The target is an ABM domain-containing protein from Bacilli, possibly a single domain of it. Its binding site spans a helical stretch, a strand and the loop between them, and the binder is a 126-residue nanobody.

Target sequence: MIRVDFLYKVKTSDLPQMMKKFEESIQAEFQSTPSNVKIEMAFYKENETTLISLNIYYNSEKDYELRTKFERSQQGWLNIWFKENDIFELVSQNVFFVQ

Starting nanobody: QVQLQESGGGLVQAGGSLRLSCAASGSIYSILLSGWYRQAPGKEREFVAGISWSGRTKYADSVKGRFTISRDNAKNTVYLQMNSLKPEDTAVYYCAVLEMSEDYGEVTRITFIYYWGQGTQVTVSS

Backbone model:
Amino acid sequence: MIRVDFLYKVKTSDLPQMMKKFEESIQAEFQSTPSNVKIEMAFYKENETTLISLNIYYNSEKDYELRTKFERSQQGWLNIWFKENDIFELVSQNVFFVQ
Amino acid sequence: QVQLQESGGGLVQAGGSLRLSCAASGSIYSILLSGWYRQAPGKEREFVAGISWSGRTKYADSVKGRFTISRDNAKNTVYLQMNSLKPEDTAVYYCAVLEMSEDYGEVTRITFIYYWGQGTQVTVSS
């Protein structure tokens, strides 16, 4: 099992719009085989900036690669996450092996 | 926490109808999304229909106008009404749900877990 850890940074005033992106991303049309196993989300508010920790569990790196390829083949996914001048910064993305 | 049981599959002639049911038990209050997926022999599992907590529905192009997803909150059950069935609709049909839970501590933590049913066979003969 692996966990992919995404760290996002947004203006705190943009958090509702960021949450809407996550809500759109979890819709049934974006689910496929292989599926992710679990998603954990946490927030750290620092005045006008919020950090968002997003941890996504996959059974394997292969599943993560296949899932990512499927998502990026969907125009609806691109419209959510690959806008020019969007509200968020992806600060880091790391893959961990989970026991 | 969530357990899913599909039913309503079977053998039907082309042009016929079936109604699939997915009964949820356990922590069903926090289910955000439900969907139907299908897998034909030698193919990958594909999206068929989905319904959100707000009642918004979506369908795969191959089933639009023939299939209808609906929800009965009193019975904690999601349905797939399948009309005008074709041999190409032959597959194992799976329901899936997304459960959300929140932990209200000093840091709010949100967990999303995907649950899948065991599947029900639908066979459409010509």

Numbering runs sequentially along each chain, not by an antibody scheme. All structures and effects on binding here are computed predictions, not measurements.

At the start, the binder's CDR3 runs alongside the target strand, with I110 and F112 making backbone hydrogen bonds to target M41 and I39. Binder L33 and L98 lie against target I26, and binder K58 forms a salt bridge with target E29. Each variant is built on, and compared with, the best design so far, called the reference.

For the L32D/L33F/S34A/R56S variant, predicted affinity stays about level with the starting design, which remains the reference. Phenylalanine at CDR1 position 33 covers target I26 and Q27 just as leucine does. The other three positions only graze the target to begin with, so there seems little to lose.

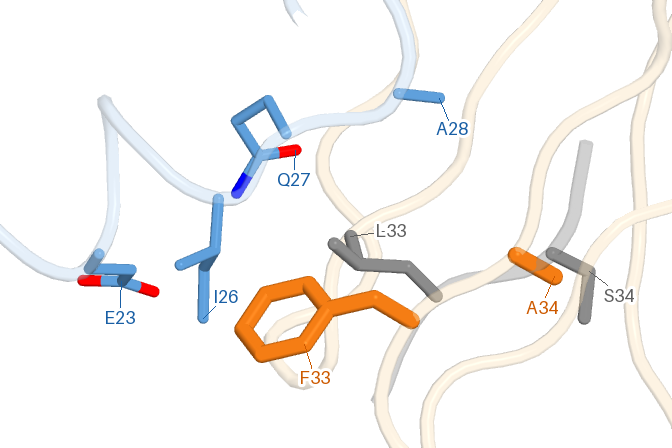
L33F and S34A near target I26, Q27 and A28, with old side chains gray, new ones orange and target residues blue. These views use one predicted model apiece and draw its polar contacts as dashes; only those that persist from model to model count as bonds in the text.

Following R56N/L98F/R109G/F112S, predicted binding is sharply reduced, and the binder can no longer be placed reliably. In the reference, CDR3 residues L98 and F112 both meet target I26, and F112 also reaches I39. Trading that hydrophobic ring for a small polar serine is a plausible cause, though the four changes are not separated.

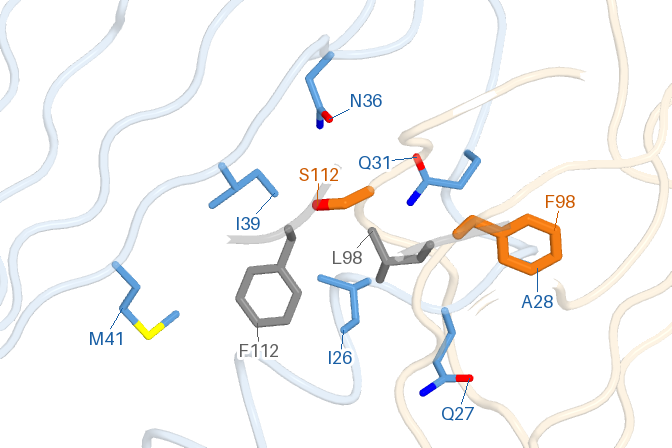
F112S and L98F laid onto the reference pose, near target I26 and I39.

Here is the call for L32Y: predicted binding is up. The CDR1 leucine only brushes target I26, whereas tyrosine rests against it and hydrogen bonds to target E23. Binder L33 also gains contact with target A28. The longer side chain with its polar tip probably spans a gap to the helix, and this variant becomes the reference.

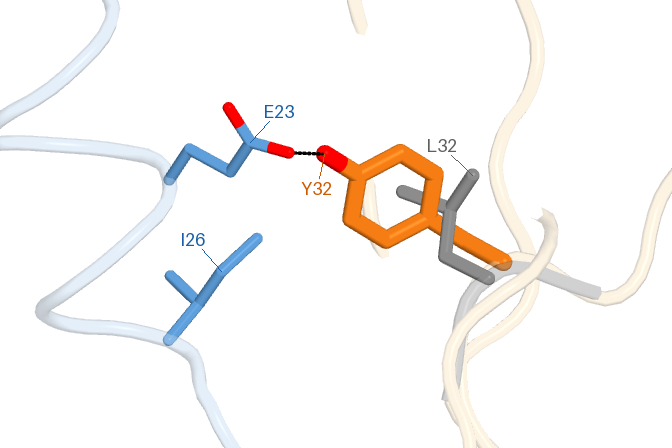
L32Y beside target E23 and I26.

With V107W/I110S/T111K/F112A in place, the binder is predicted to fall far short of the reference. No dependable complex emerges. These CDR3 changes remove the hydrophobic side chains covering target F43, I26 and I39 and put a lysine beside target K38, so lost packing and charge repulsion may both contribute.

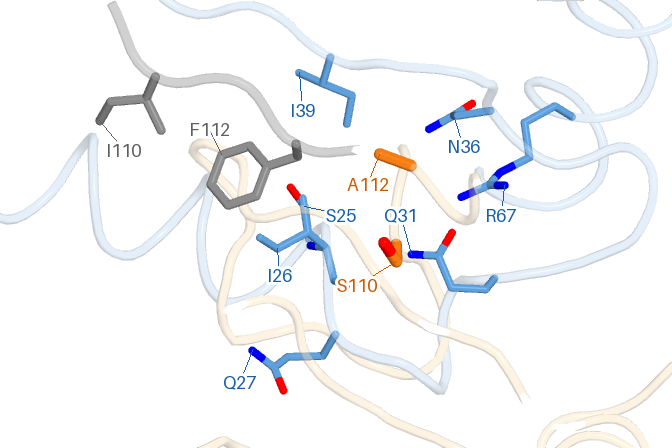
I110S and F112A laid onto the reference pose, near target I26, Q31 and I39.

The complex with the binder bearing I113Q/Y114D is expected to be much looser, and its geometry is uncertain. In the reference, binder I113 leans on target K38, while Y114 lies among target Q31, N36 and I39, hydrogen bonding to Q31 and, through its backbone, to V37. A short, charged aspartate probably fills that space poorly.

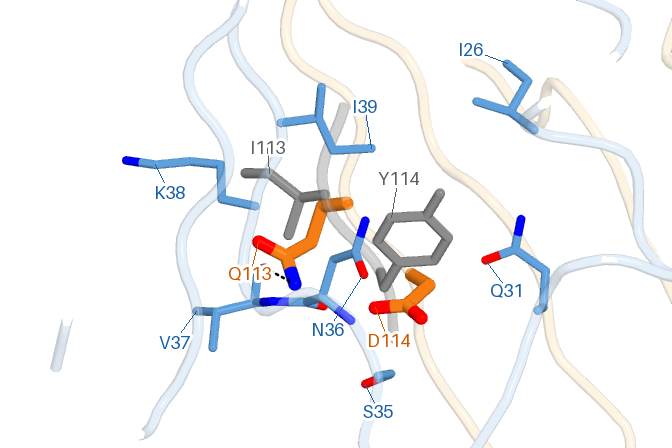
Y114D and I113Q with target Q31, N36, K38 and I39.

If the binder acquires L98F/Y114S, the modelled complex becomes less stable. Binder F98 meets target Q31 in place of I26. S114 finds hydrogen bonds to target S35 and the N36 backbone, but gives up the ring's packing and the backbone pairing with V37. The new polar contacts apparently do not repay those losses.

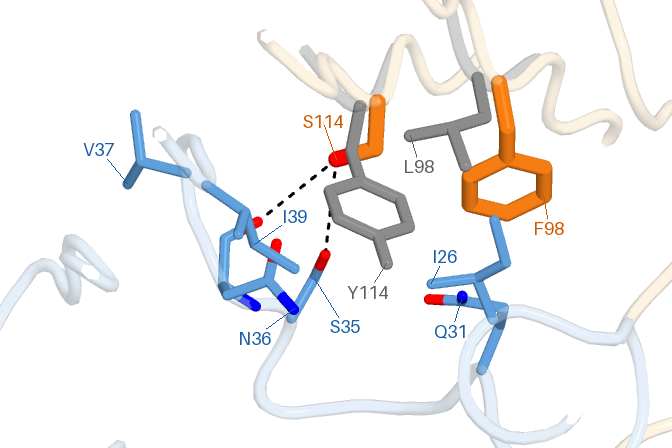
Y114S and L98F with target I26, Q31, S35 and N36.

For the L33M/T108F/I110V/Y114R variant, predicted affinity falls. Binder F108 gains packing and a backbone bond with target F43, while the smaller V110 loses its hold on that residue. R114 hydrogen bonds to target Q31 and N36 but no longer covers I39, and binder W116 lets go of target S35. M33 keeps leucine's contacts, so the cost probably lies along the strand and loop.

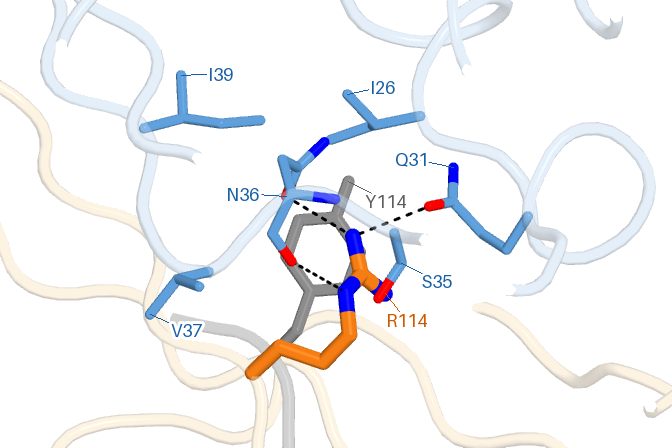
Y114R among target Q31, N36, V37 and I39.

Following Y32I/L33F/F112Y/Y114N, computed binding is greatly reduced. Binder F33 touches more of the target and Y112 keeps phenylalanine's contacts. However, I32 loses the bond to target E23, N114 holds only a hydrogen bond to target N36, and framework residues Y37, R45 and W116 each give up a contact. The damage appears widely spread.

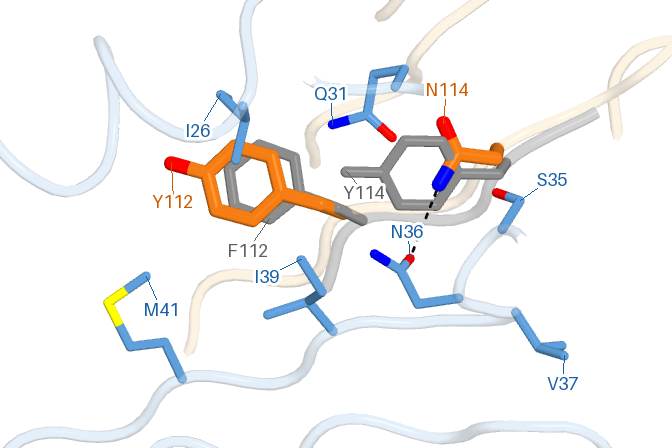
Y114N and F112Y near target I26, Q31, N36 and I39.

The prediction for R109K/F112L is that binding is roughly flat, so neither change is kept. Binder position 109 stays at the fringe, and L112 preserves both the packing against target I26 and I39 and the backbone bond to I39. This suggests that the hydrophobic patch does not require an aromatic ring.

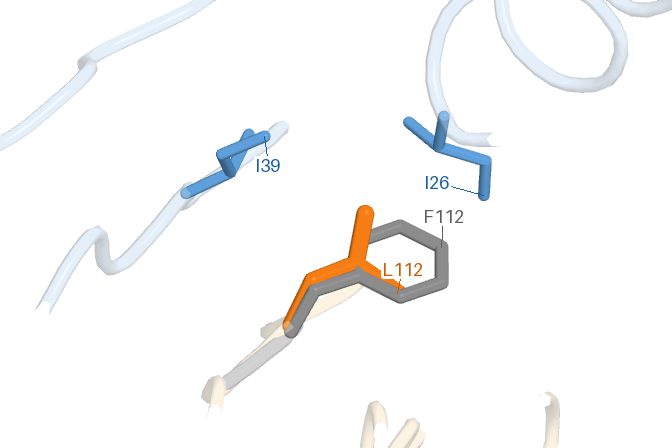
F112L with target I26 and I39.

With Y32S/V107I/T111K/Y114A in place, the binder is expected to underperform the reference badly, and no trustworthy arrangement is found. Two binder tyrosines disappear, one from beside target E23 and I26, the other from the target loop. K111 may also repel target K38, so there are several suspects.

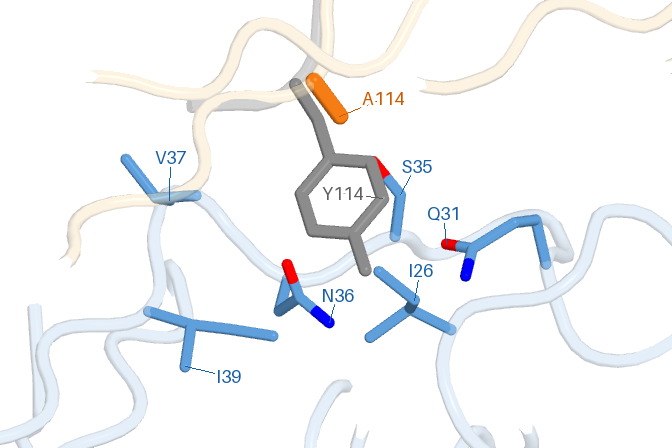
Y114A near target Q31, N36 and I39.

The complex with the binder bearing L98E/F112M is predicted to be looser. Both CDR3 positions still touch target I26, and M112 keeps the contacts with I39, although binder Y114 loses its hydrogen bond to target Q31. The contacts explain little here; placing a charged glutamate against an isoleucine may be costly.

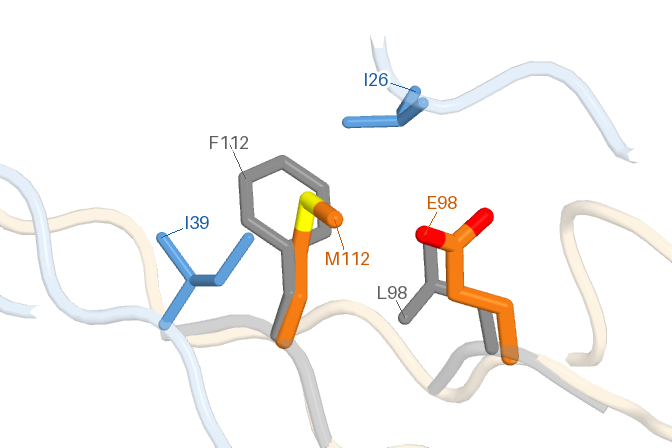
F112M and L98E beside target I26 and I39.

If the binder acquires Y32L/F112R, the computed complex is far less stable, with no well-defined binding mode. Y32L undoes the earlier CDR1 gain, and arginine brings a charge to the patch formed by target I26 and I39. Those nonpolar side chains would offer it little in return for shedding water.

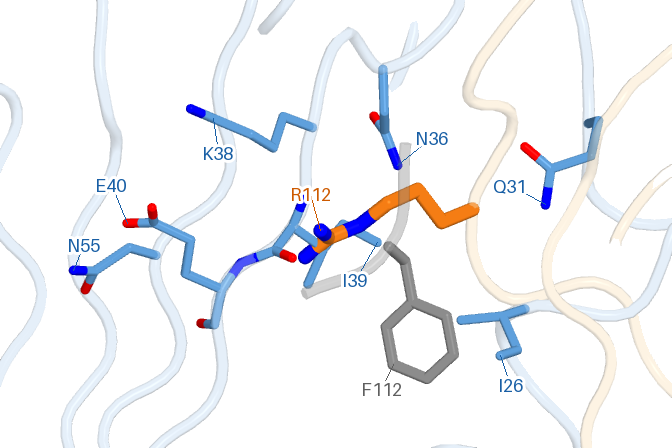
F112R laid onto the reference pose, near target I26, K38 and I39.

For the Y114F variant, predicted affinity stays about level, and the reference is unchanged. Phenylalanine cannot make tyrosine's side-chain hydrogen bond to target Q31, yet it still nestles against Q31, N36 and I39 and pairs with the V37 backbone. This single change suggests that the hydroxyl is dispensable as long as the ring remains.

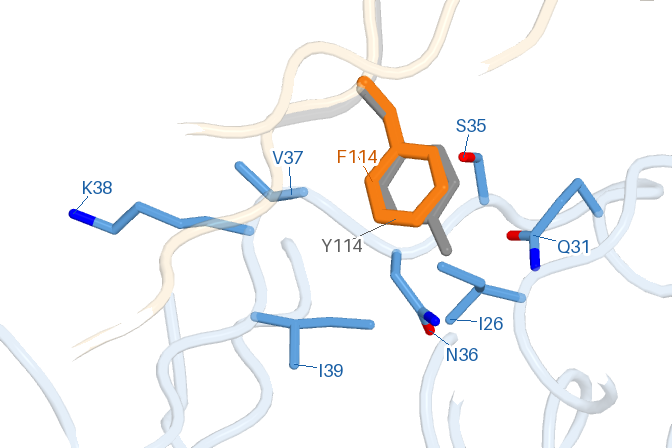
Y114F among target Q31, N36, V37 and I39.

Following S52R/K58F/T108K/I110T, predicted binding drops steeply, and the binder's position is unresolved. In CDR2, K58F removes the charge that pairs with target E29. In CDR3, I110T shrinks the side chain facing target F43 and makes it more polar. Either could matter, as could the two new positive charges at the rim.

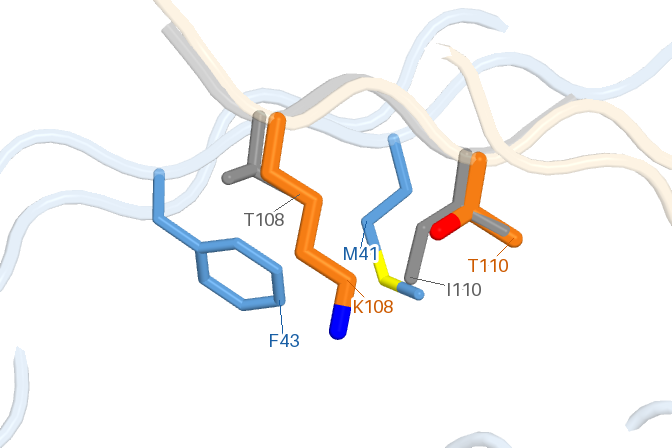
I110T and T108K beside target M41 and F43.

The call for T111L/Y114G is that modelled binding is far down. Binder L111 still touches target K38, but G114 retains only the backbone bond to target V37. Binder I113 also slips off K38, and W116 loses its bond to target S35 while gaining contact with T33. Backbone pairing alone seems insufficient at position 114, and glycine's flexibility may unsettle its neighbors.

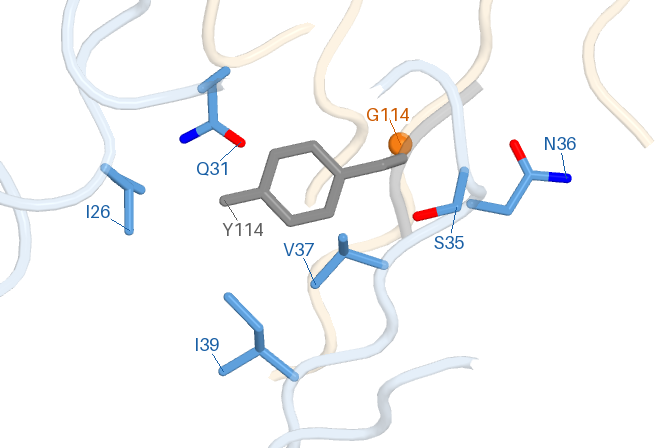
Y114G near target Q31, N36, V37 and I39.

With F112L/I113W in place, the binder is predicted to outbind the reference, and it takes over that role. Both CDR3 positions keep their partners, with tryptophan now lying against target K38. Binder Y114 and W116 gain packing with target V37 and T33, while hydrogen bonds from binder R45 and Y114 to target T33 and Q31 lapse. A broad ring may suit lysine's long, charged side chain, and F112L brought no gain in its earlier pairing, but neither change is tested alone.

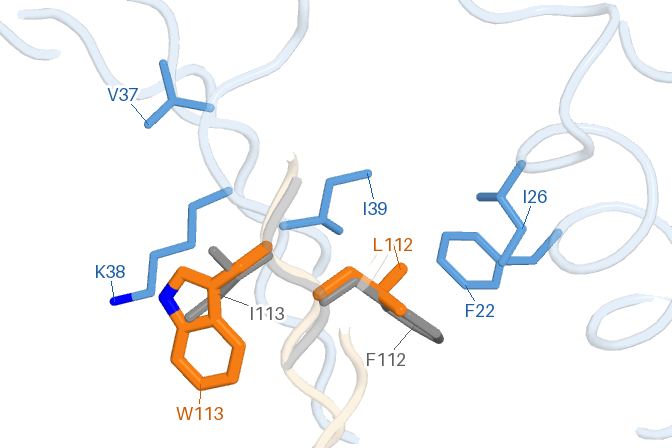
F112L and I113W with target I26, K38 and I39.

The complex with the binder bearing L33N/R56S/T108L/Y114F is expected to be tighter, and all four changes enter the reference. Binder N33 exchanges packing against target Q27 and A28 for a hydrogen bond to the I26 backbone. Binder W53 replaces Y32 as the hydrogen-bond partner of target E23, and W116 gains contact with target S32. L108 and F114 keep their predecessors' contacts, while S56 stays clear of the target. A better fit along the helix is plausible, but no single change can claim the gain.

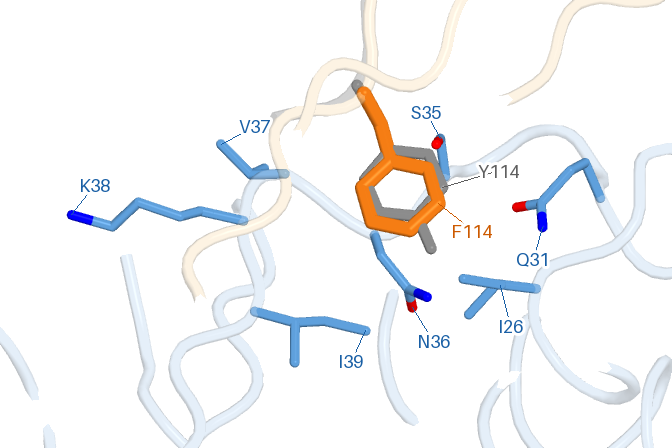
Y114F with target Q31, N36, V37 and I39.

If the binder acquires W113D, the predicted complex is much less stable. Aspartate only skims target V37 and K38, and binder W116 loses touch with target S32. An acid beside a lysine might look attractive, but no salt bridge appears. Covering K38 seems to count for more than offering it an opposite charge.

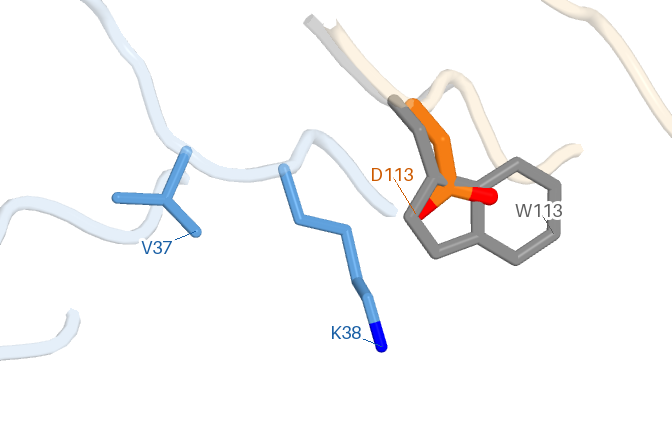
W113D beside target V37 and K38.

For the L112N variant, predicted affinity falls sharply, and the binder has no reliable placement. Asparagine is close to leucine in size, but it presents a polar amide to target I26 and I39. As the only change, it is the clearest sign that binder position 112 needs hydrophobic character.

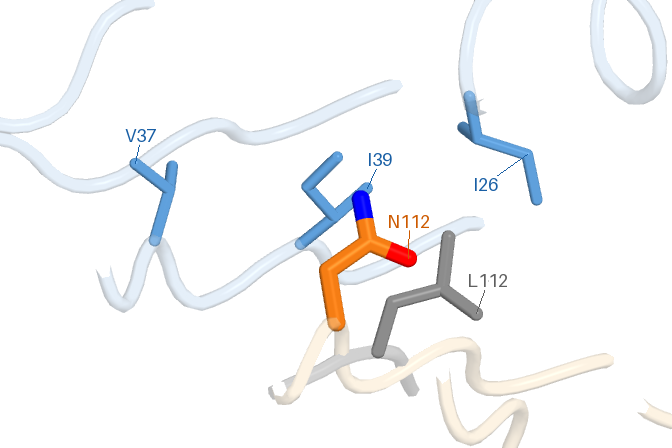
L112N near target I26, V37 and I39.

The best design overall carries L32Y/L33N/R56S/T108L/F112L/I113W/Y114F. It is predicted to bind far better than the starting nanobody, and its interface is modelled with confidence.

Final nanobody: QVQLQESGGGLVQAGGSLRLSCAASGSIYSIYNSGWYRQAPGKEREFVAGISWSGSTKYADSVKGRFTISRDNAKNTVYLQMNSLKPEDTAVYYCAVLEMSEDYGEVLRITLWFYWGQGTQVTVSS

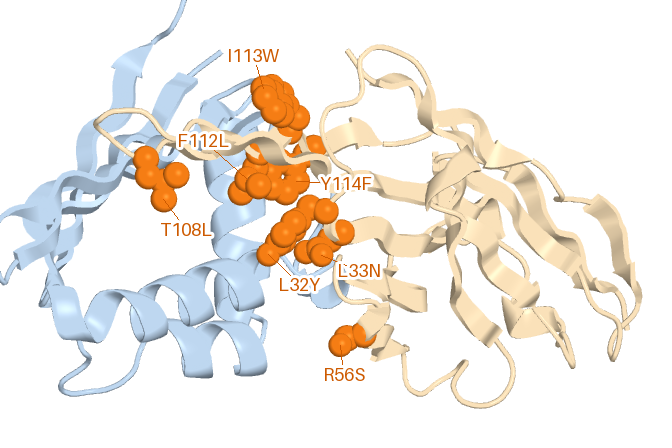
The final complex, with the target pale blue, the binder pale orange and side chains that differ from the start as orange spheres.

For this target, the predictions favor a CDR3 that pairs with the target strand, through backbone bonds from binder positions 108, 110, 112 and 114 to target F43, M41, I39 and V37. Position 112 does best with a hydrophobic side chain such as leucine or phenylalanine against target I26 and I39. Position 113 favors bulk over target K38, with tryptophan in the best design, and 114 favors an aromatic ring, with or without a hydroxyl. At the helix, tyrosine improves on leucine at binder position 32. The best design also has N33, hydrophobic residues at 98, 108 and 110, and the K58 salt bridge to target E29, although their individual worth is untested.

The predictions argue most directly against a polar residue at 112 and aspartate at 113. Every variant lacking the ring at 114 also fares worse, always alongside other changes, even when new hydrogen bonds form in its place.